# An antibody Fv against a Nocardioides nitroreductase family protein

The binder covers a largely helical surface on its target, a nitroreductase/quinone reductase family protein from unclassified Nocardioides. A helix near the N terminus presents leucines interspersed with arginines, and beside it lies a hydrophobic patch formed by loops and a second helical segment.

Target sequence: MAVFGHTPLTRLANRRLTRMVGRGRGPSFIRLLTVTGRRTGRPHTTPVVPVVRGADRWLVAAYGEVGWVRNARAAGVVTLSRGDTAETLRAVEVGPAEAVPVLRAYRALRPAGWVVRSHLAFGPRSSDAEIAAVAARHPVFRLVPR

Starting Fv: VH: QVQLVQSGAEVKKPGSSVKVSCKASGYTSAYDDAHWVRQAPGQGLEWIGYINPGLGMLEYNQKFKDKATITADESTNTAYMELSSLRSEDTAVYYCARLEVILIYWGQGTLVTVSS VL: DIQMTQSPSTLSASVGDRVTITCSASSSIEDVHWYQQKPGKAPKLLIYTTDHLESGVPARFSGSGSGTEFTLTISSLQPDDFATYYCHQTDDDPYTFGQGTKVEVK

A model of the two together, with the target as the first chain:
Amino acid sequence: MAVFGHTPLTRLANRRLTRMVGRGRGPSFIRLLTVTGRRTGRPHTTPVVPVVRGADRWLVAAYGEVGWVRNARAAGVVTLSRGDTAETLRAVEVGPAEAVPVLRAYRALRPAGWVVRSHLAFGPRSSDAEIAAVAARHPVFRLVPR
Amino acid sequence: QVQLVQSGAEVKKPGSSVKVSCKASGYTSAYDDAHWVRQAPGQGLEWIGYINPGLGMLEYNQKFKDKATITADESTNTAYMELSSLRSEDTAVYYCARLEVILIYWGQGTLVTVSS
Amino acid sequence: DIQMTQSPSTLSASVGDRVTITCSASSSIEDVHWYQQKPGKAPKLLIYTTDHLESGVPARFSGSGSGTEFTLTISSLQPDDFATYYCHQTDDDPYTFGQGTKVEVK
Repeated sequence: MAVFGHTPLTRLANRRLTRMVGRGRGPSFIRLLTVTGRRTGRPHTTPVVPVVRGADRWLVAAYGEVGWVRNARAAGVVTLSRGDTAETLRAVEVGPAEAVPVLRAYRALRPAGWVVRSHLAFGPRSSDAEIAAVAARHPVFRLVPR
Repeated sequence: QVQLVQSGAEVKKPGSSVKVSCKASGYTSAYDDAHWVRQAPGQGLEWIGYINPGLGMLEYNQKFKDKATITADESTNTAYMELSSLRSEDTAVYYCARLEVILIYWGQGTLVTVSS
Repeated sequence: DIQMTQSPSTLSASVGDRVTITCSASSSIEDVHWYQQKPGKAPKLLIYTTDHLESGVPARFSGSGSGTEFTLTISSLQPDDFATYYCHQTDDDPYTFGQGTKVEVK
């Protein structure tokens, strides 16, 4: 769901990041992701680390099909924010061919990739086929302007 | 087993500085928080600040922003805190603590005594 | 800054007593954490996120609360429990501690 996982311990770390990034503070590579809840209609906000490759940006579901993933699929639109800046983007779920290089880039991110590496069942020498199998459990979304 | 070992006690004169170290061993990473907490003689705990080198995070209690400088060496898994312009009221035990925002692992403490 | 105020500052009790320590926050917070400290030793985490016992902490310790009021309870005080207890908030920087509650022999 977030930069950190879903335990009570990691909820505190995610709340700290959400507060800091909402104030325009904290690591410059972290953004707040806001998605409309598919059942509640209410906004849900979580800190994320977008993968940036050239002009393109991506979100990786490091912890699998959690709530924000299902909400993003249903809404098709997300908000990415930091401090007083925000942008609304289309979230397009991608297939394995596009997901594989994004997952490689995400795992290699310093420092954020090191936080989530234990949840990605592949290594730096894994084949494209091995990573494609992992992509089934870790949805990837391309973020495009509306 | 995670262990936090701090540098030894220091006796300093007013106006000088001191650098306290905290080396982590066992399970840890450069991406964990390293917090500093002080305790003056007979007093309670006071949070100074933390560093998370992996996430590029560094925050200070505003009270200590001009007193303490927190750094880390990722290659040695060691956090540092330098106290400047020491005064007698800086006499305290200084603890390092990890992990994340919850302080699970604590060093043994470093007594800094400031006297003329 | 969020101020954390503990009550009482000192508590005299006997082995077997039920001990309750309160922690009041100056504004609403989500959680508190509780630490035990014995003389000459570093603090030890007892309870995190209000009501979760840290590994190895005896079941006689419990925590509760919400908003601005939080409690640590020792259901039946043991000789090992004479110590100073601190609450701690991490909702907003600076991450403040309460002033401490010393639990001592009656």

All structures and binding outcomes here are computational estimates, and none has been measured. Numbering runs sequentially along each chain rather than by an antibody scheme. Binder residues carry VH or VL, and all others belong to the target. Each variant is made from, and compared with, the best design so far, called the parent.

## 1. VH p.Ile102Val

With VH p.Ile102Val, predicted affinity increases, and this variant becomes the parent. The CDR-H3 isoleucine lies against Leu9 and Leu12, whereas valine keeps only Leu9. The smaller branched side chain may fit more comfortably against the helix, though the contacts alone do not explain the gain.

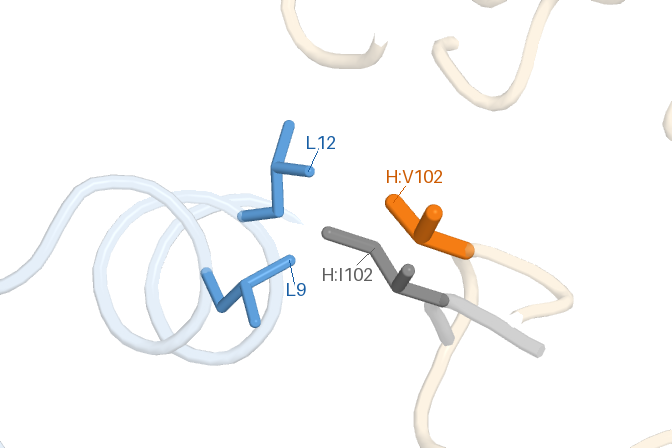
VH p.Ile102Val beside Leu9 and Leu12, with the old side chain gray, the new one orange and target residues blue. Dashes in these pictures mark polar contacts in a single prediction; the text follows the consensus of the predictions, so the two can differ.

## 2. VL p.Tyr95Arg

VL p.Tyr95Arg ranks about the same, so the parent stays. The CDR-L3 tyrosine hydrogen-bonds to Arg19, while arginine rests against Arg16, bringing like charges together. The pose shifts, and Arg16 trades its salt bridge with VH Asp33 for one with VL Asp93, which may offset the repulsion.

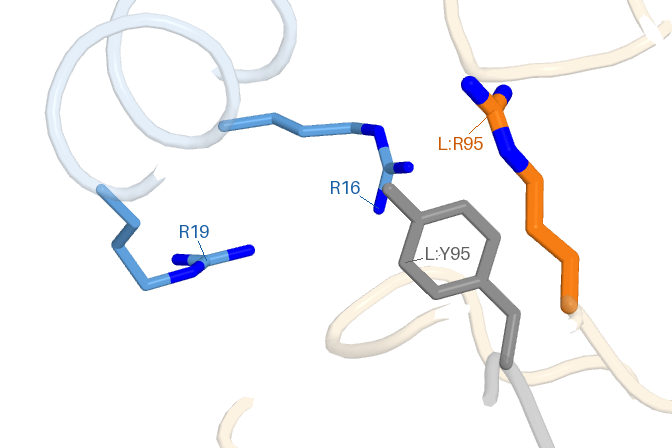
VL p.Tyr95Arg with target Arg16 and Arg19.

## 3. VH p.Tyr50Arg

VH p.Tyr50Arg brings a large predicted loss and is dropped. In the parent, this CDR-H2 ring lies against Arg16, but the variant cannot be placed reliably. Replacing an aromatic face with a positive charge next to an arginine is a plausible cause.

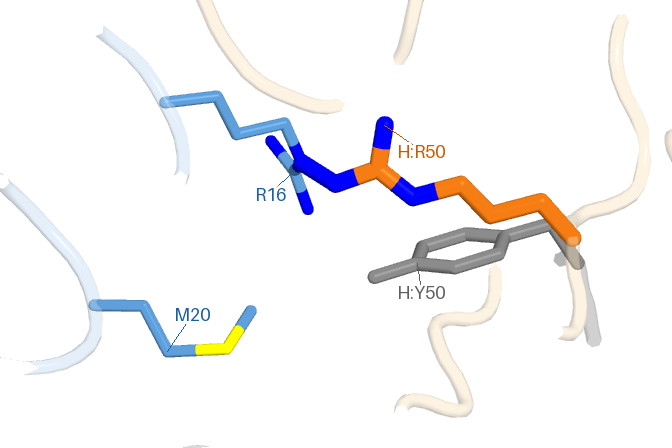
VH p.Tyr50Arg with target Arg16 and Met20.

## 4. VH p.Asp33Tyr and VL p.Asp93Tyr

Together, VH p.Asp33Tyr and VL p.Asp93Tyr leave predicted affinity essentially unchanged, and neither is kept. Salt bridges to Arg16 and Arg25 give way to packing against Phe4 and Met20, respectively. Arg16 finds new partners in VL Glu30 and VL Asp91, suggesting that other acids can compensate.

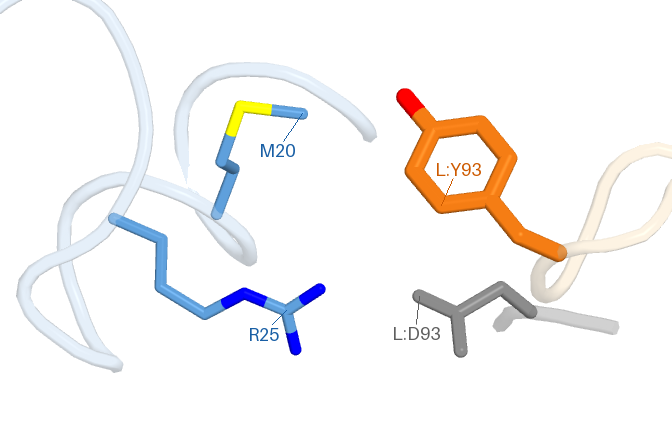
VL p.Asp93Tyr with target Met20 and Arg25.

## 5. VH p.Met57Leu and VL p.Asp31Gln

The pair VH p.Met57Leu and VL p.Asp31Gln ranks far worse and is set aside. One swap replaces a flexible side chain lying on Met20 and Pro27 with a branched one, and the other removes a salt bridge to Arg15. No dependable pose emerges, and either could be responsible.

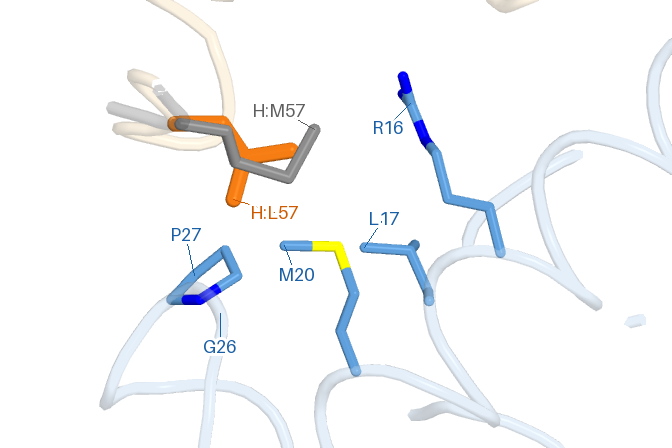
VH p.Met57Leu with target Arg16, Leu17, Met20 and Pro27.

## 6. VH p.Tyr50Phe

VH p.Tyr50Phe is computed to be neutral, and the parent keeps its tyrosine. Phenylalanine preserves the packing against Arg16. Set beside the arginine swap, this suggests that the ring matters more than its hydroxyl.

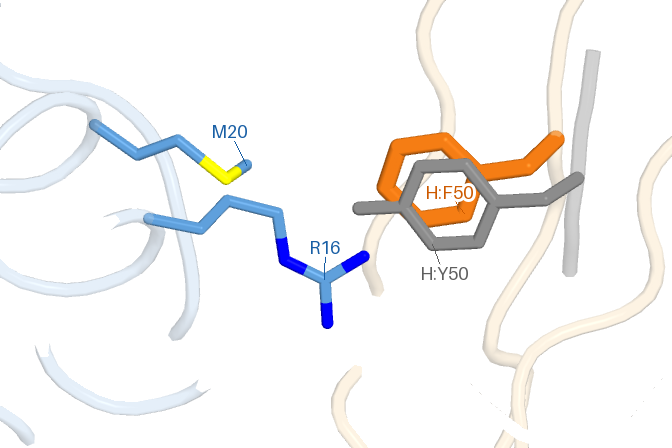
VH p.Tyr50Phe with target Arg16 and Met20.

## 7. VH p.Asp33Gln and p.Val102Trp

With VH p.Asp33Gln and p.Val102Trp, predicted affinity decreases sharply, so the parent stands. Glutamine removes a charge paired with Arg16, tryptophan adds bulk beside Leu9, and the binding mode becomes uncertain. Since variant 4 tolerates losing that acid, crowding seems likelier, but the swaps are not separated.

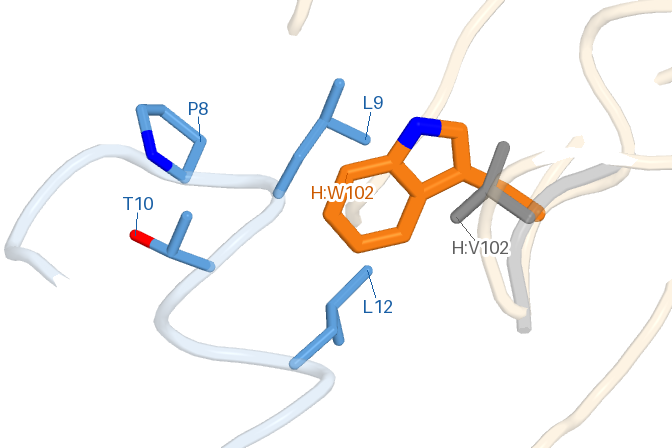
VH p.Val102Trp laid onto the parent's pose, with target Pro8, Leu9, Thr10 and Leu12.

## 8. VH p.Gly54Pro and p.Glu59Pro

Combining VH p.Gly54Pro and p.Glu59Pro is computed to be highly unfavorable, and both are dropped. The parent's glycine only grazes Pro111, while its glutamate lies against Met20 and pairs with Arg25. Prolines remove that charge and may distort CDR-H2, although there is no trustworthy pose to confirm it.

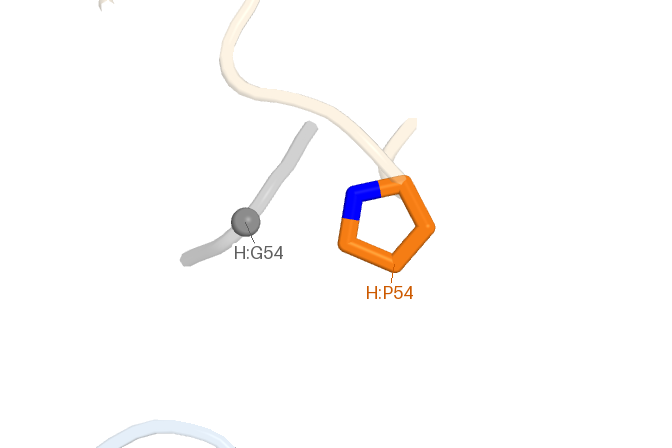
VH p.Gly54Pro laid onto the parent's pose, with no target residue close enough to draw.

## 9. VH p.Asn52Asp, p.Leu55Gln; VL p.Asp31Arg, p.Asp93Leu

Predicted affinity is far lower for VH p.Asn52Asp and p.Leu55Gln with VL p.Asp31Arg and p.Asp93Leu, and none carries forward. In the parent, VH Asn52 brushes Arg16, VH Leu55 meets Pro111, and the VL aspartates pair with Arg15 and Arg25. The variant has no reliable placement. Charge reversal beside Arg15 is one suspect among several.

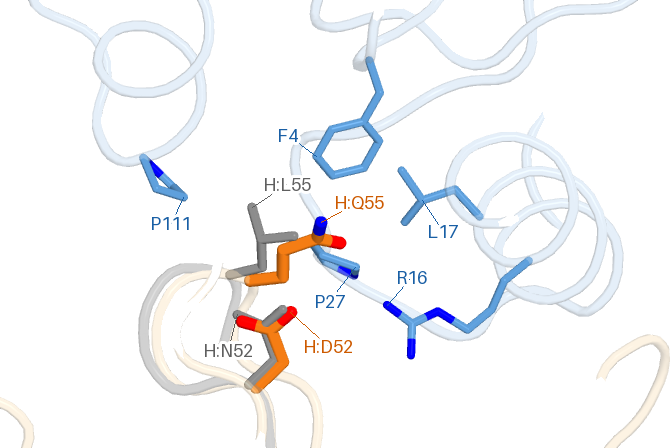
VH p.Leu55Gln and p.Asn52Asp laid onto the parent's pose, near target Phe4, Arg16 and Pro111.

## 10. VH p.Tyr31Phe and p.Leu55Phe

VH p.Tyr31Phe and p.Leu55Phe give a predicted gain and form the new parent. Where leucine reaches only Pro111, VH Phe55 also engages Val3, Phe4, Pro27, Phe29 and Val115. In CDR-H1, VH Phe31 keeps Val115 and exchanges Phe4 for Pro111 and Trp114. Fuller coverage of the hydrophobic patch probably explains the gain, which belongs to the pair.

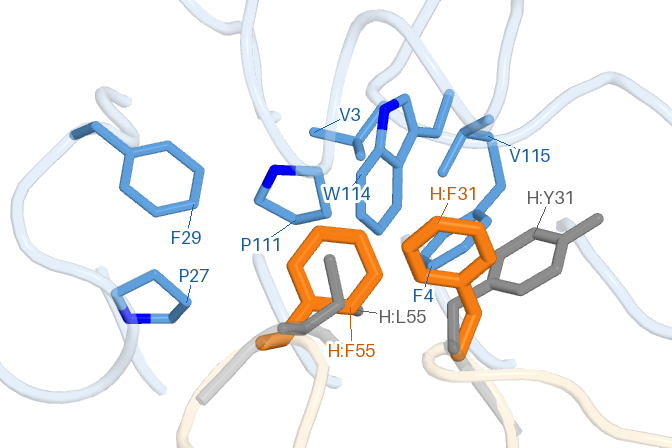
VH p.Leu55Phe and p.Tyr31Phe with target Phe4, Phe29, Pro111, Trp114 and Val115.

## 11. VH p.Gly54Asn, p.Leu99Gly, p.Glu100Pro; VL p.Asp91Glu

The variant carrying VH p.Gly54Asn, p.Leu99Gly and p.Glu100Pro with VL p.Asp91Glu ranks better and takes over as parent. VH Pro100 settles against Leu9, which glutamate only skims, and neighboring VH Val101 gains Ala13. VH Asn54 makes only glancing contact, and VH position 99 has no steady partner before or after.

VL Glu91 keeps the backbone hydrogen bond to Arg19 but loses the Arg15 salt bridge, while VH Phe31 moves from Pro111 and Trp114 to Phe4. A closer fit of CDR-H3 to the helix may be the benefit, but no swap is isolated.

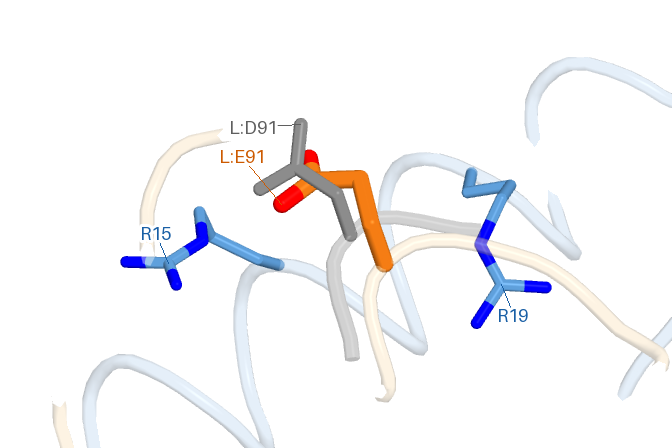
VL p.Asp91Glu with target Arg15 and Arg19.

## 12. VH p.Tyr50Val, p.Asn54Gln, p.Phe55Pro; VL p.Tyr48Phe

VH p.Tyr50Val, p.Asn54Gln and p.Phe55Pro with VL p.Tyr48Phe produce a large predicted loss and are discarded. VH Val50 no longer reaches Arg16, and VH Pro55 retains only Pro27 from the hydrophobic patch. VH Gln54 remains peripheral and framework VL Phe48 still meets Leu9, so the missing VH rings are the likelier cause.

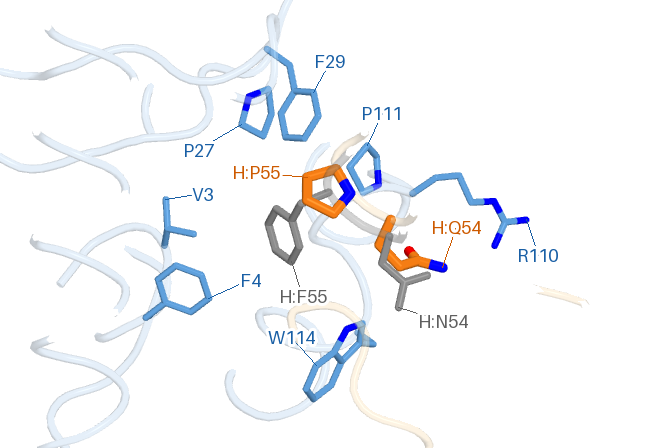
VH p.Phe55Pro and p.Asn54Gln with target Phe4, Pro27, Phe29, Arg110 and Pro111.

## 13. VH p.Asn54Trp and p.Phe55Glu

VH p.Asn54Trp with p.Phe55Glu ranks about level with the parent, which is retained. Glutamate gives up most of the patch, keeping Pro27 and hydrogen-bonding to Ser28. Tryptophan takes over Phe4, Phe29, Pro111 and Val115, along with nearby residues. Apparently the ring covering this patch can come from either position.

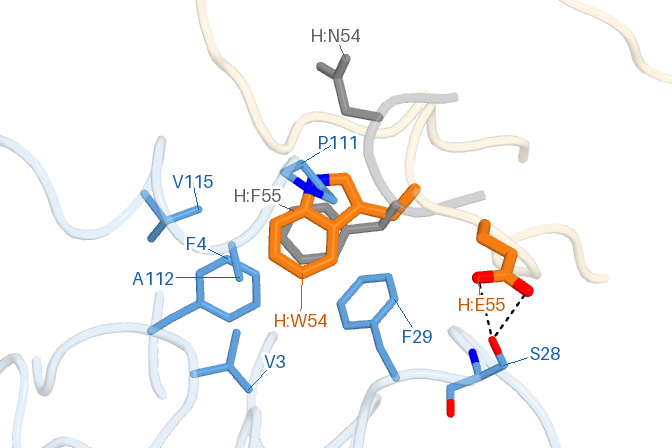
VH p.Asn54Trp and p.Phe55Glu with target Phe4, Ser28, Phe29, Pro111 and Val115.

## 14. VH p.Phe55Leu, p.Met57Gln, p.Val101Ile; VL p.Asp92Leu

For VH p.Phe55Leu, p.Met57Gln and p.Val101Ile with VL p.Asp92Leu, predicted affinity is much lower, and the parent stays. These swaps take the ring off the patch, put a polar group by Met20, add bulk against the helix and remove the acid paired with Arg19 and Arg23. Without a credible pose, their contributions remain unclear.

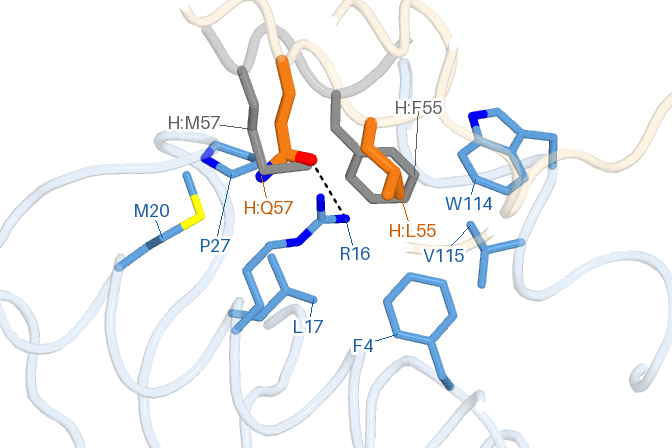
VH p.Phe55Leu and p.Met57Gln with target Phe4, Met20, Pro27 and Val115.

## 15. VH p.Phe55Arg and VL p.Asp92Phe

VH p.Phe55Arg plus VL p.Asp92Phe ranks far worse and is not kept. A charge replaces the ring on the hydrophobic patch, and a ring replaces the acid facing Arg19 and Arg23. Both look chemically mismatched, although the modelled complex is too uncertain to show how.

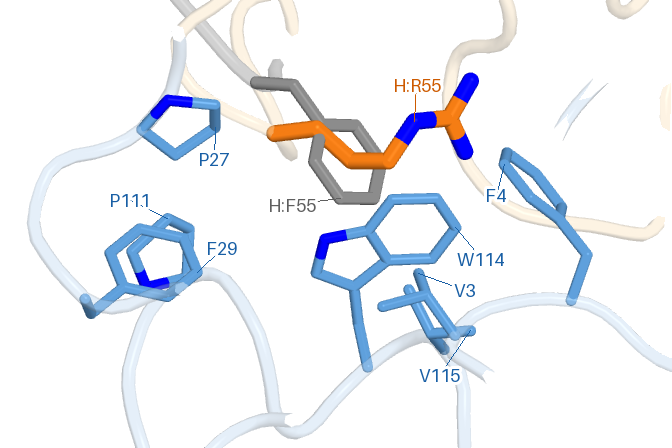
VH p.Phe55Arg with target Phe4, Pro27, Phe29, Pro111 and Val115.

## 16. VH p.Tyr50His, p.Met57Ile, p.Val102Ser; VL p.Asp92Glu

The set VH p.Tyr50His, p.Met57Ile and p.Val102Ser with VL p.Asp92Glu is computed to be strongly unfavorable and is dropped. The parent's VH residues lie against Arg16, Met20, Pro27 and Leu9, and its VL acid bridges Arg19 and Arg23. Changes in shape and polarity may add up, but no reliable pose shows which matter.

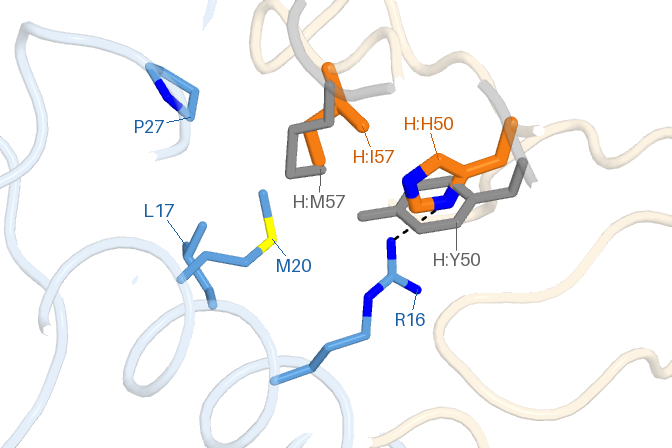
VH p.Met57Ile and p.Tyr50His with target Arg16, Leu17, Met20 and Pro27.

## 17. VH p.Val102Ala

With VH p.Val102Ala, predicted affinity decreases, so valine stays. Valine sits against Leu9, whereas alanine only brushes Leu9 and Leu12, and VH Val101 loses Ala13. As isoleucine also trails valine in the earlier background, an intermediate size seems to suit this position.

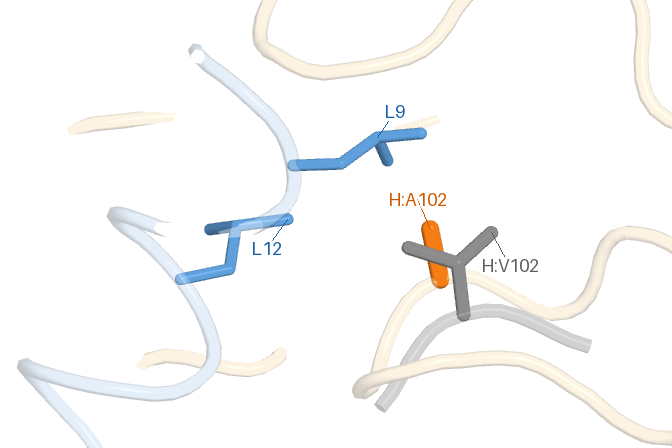
VH p.Val102Ala with target Leu9 and Leu12.

## The resulting design and what the target favors

The best design is variant 11, which ranks far better than the start and has a confidently predicted interface. It carries VH p.Tyr31Phe, p.Gly54Asn, p.Leu55Phe, p.Leu99Gly, p.Glu100Pro and p.Ile102Val, plus VL p.Asp91Glu.

Final Fv: VH: QVQLVQSGAEVKKPGSSVKVSCKASGYTSAFDDAHWVRQAPGQGLEWIGYINPNFGMLEYNQKFKDKATITADESTNTAYMELSSLRSEDTAVYYCARGPVVLIYWGQGTLVTVSS VL: DIQMTQSPSTLSASVGDRVTITCSASSSIEDVHWYQQKPGKAPKLLIYTTDHLESGVPARFSGSGSGTEFTLTISSLQPDDFATYYCHQTEDDPYTFGQGTKVEVK

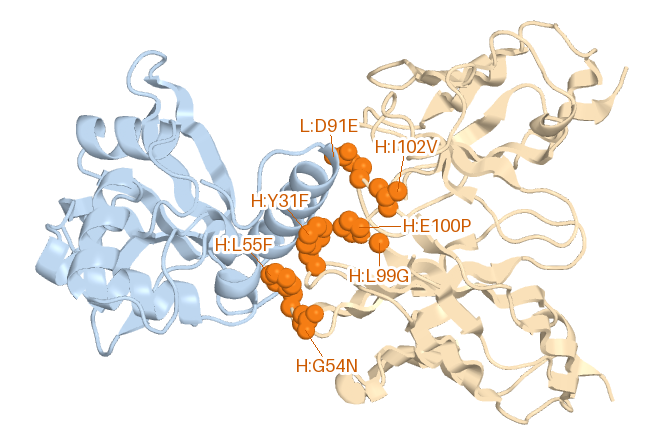
The final complex, with the target pale blue, the binder pale orange and side chains that differ from the start as orange spheres.

The predictions favor an aromatic ring on the patch formed by Phe4, Pro27, Phe29, Pro111 and Val115, supplied by VH Phe55 or, in one combination, VH Trp54. Next to it, VH Met57 covers Met20 and Pro27. Along Leu9, Leu12 and Ala13, they favor compact nonpolar side chains at VH positions 100 to 102, with valine preferred at the last.

Around the arginines, the favored design offers a ring at VH position 50 and the acid VH Asp33 to Arg16, VL Asp31 to Arg15, and VL Asp92 to Arg19 and Arg23. Every variant altering VH Met57, VL Asp31 or VL Asp92 ranks far worse, though always alongside other swaps.

The predictions argue against arginine at VH position 50 and alanine at VH position 102. With less certainty, they also disfavor great bulk beside Leu9, prolines in CDR-H2, and removing a ring or an acid when no neighbor takes over its role.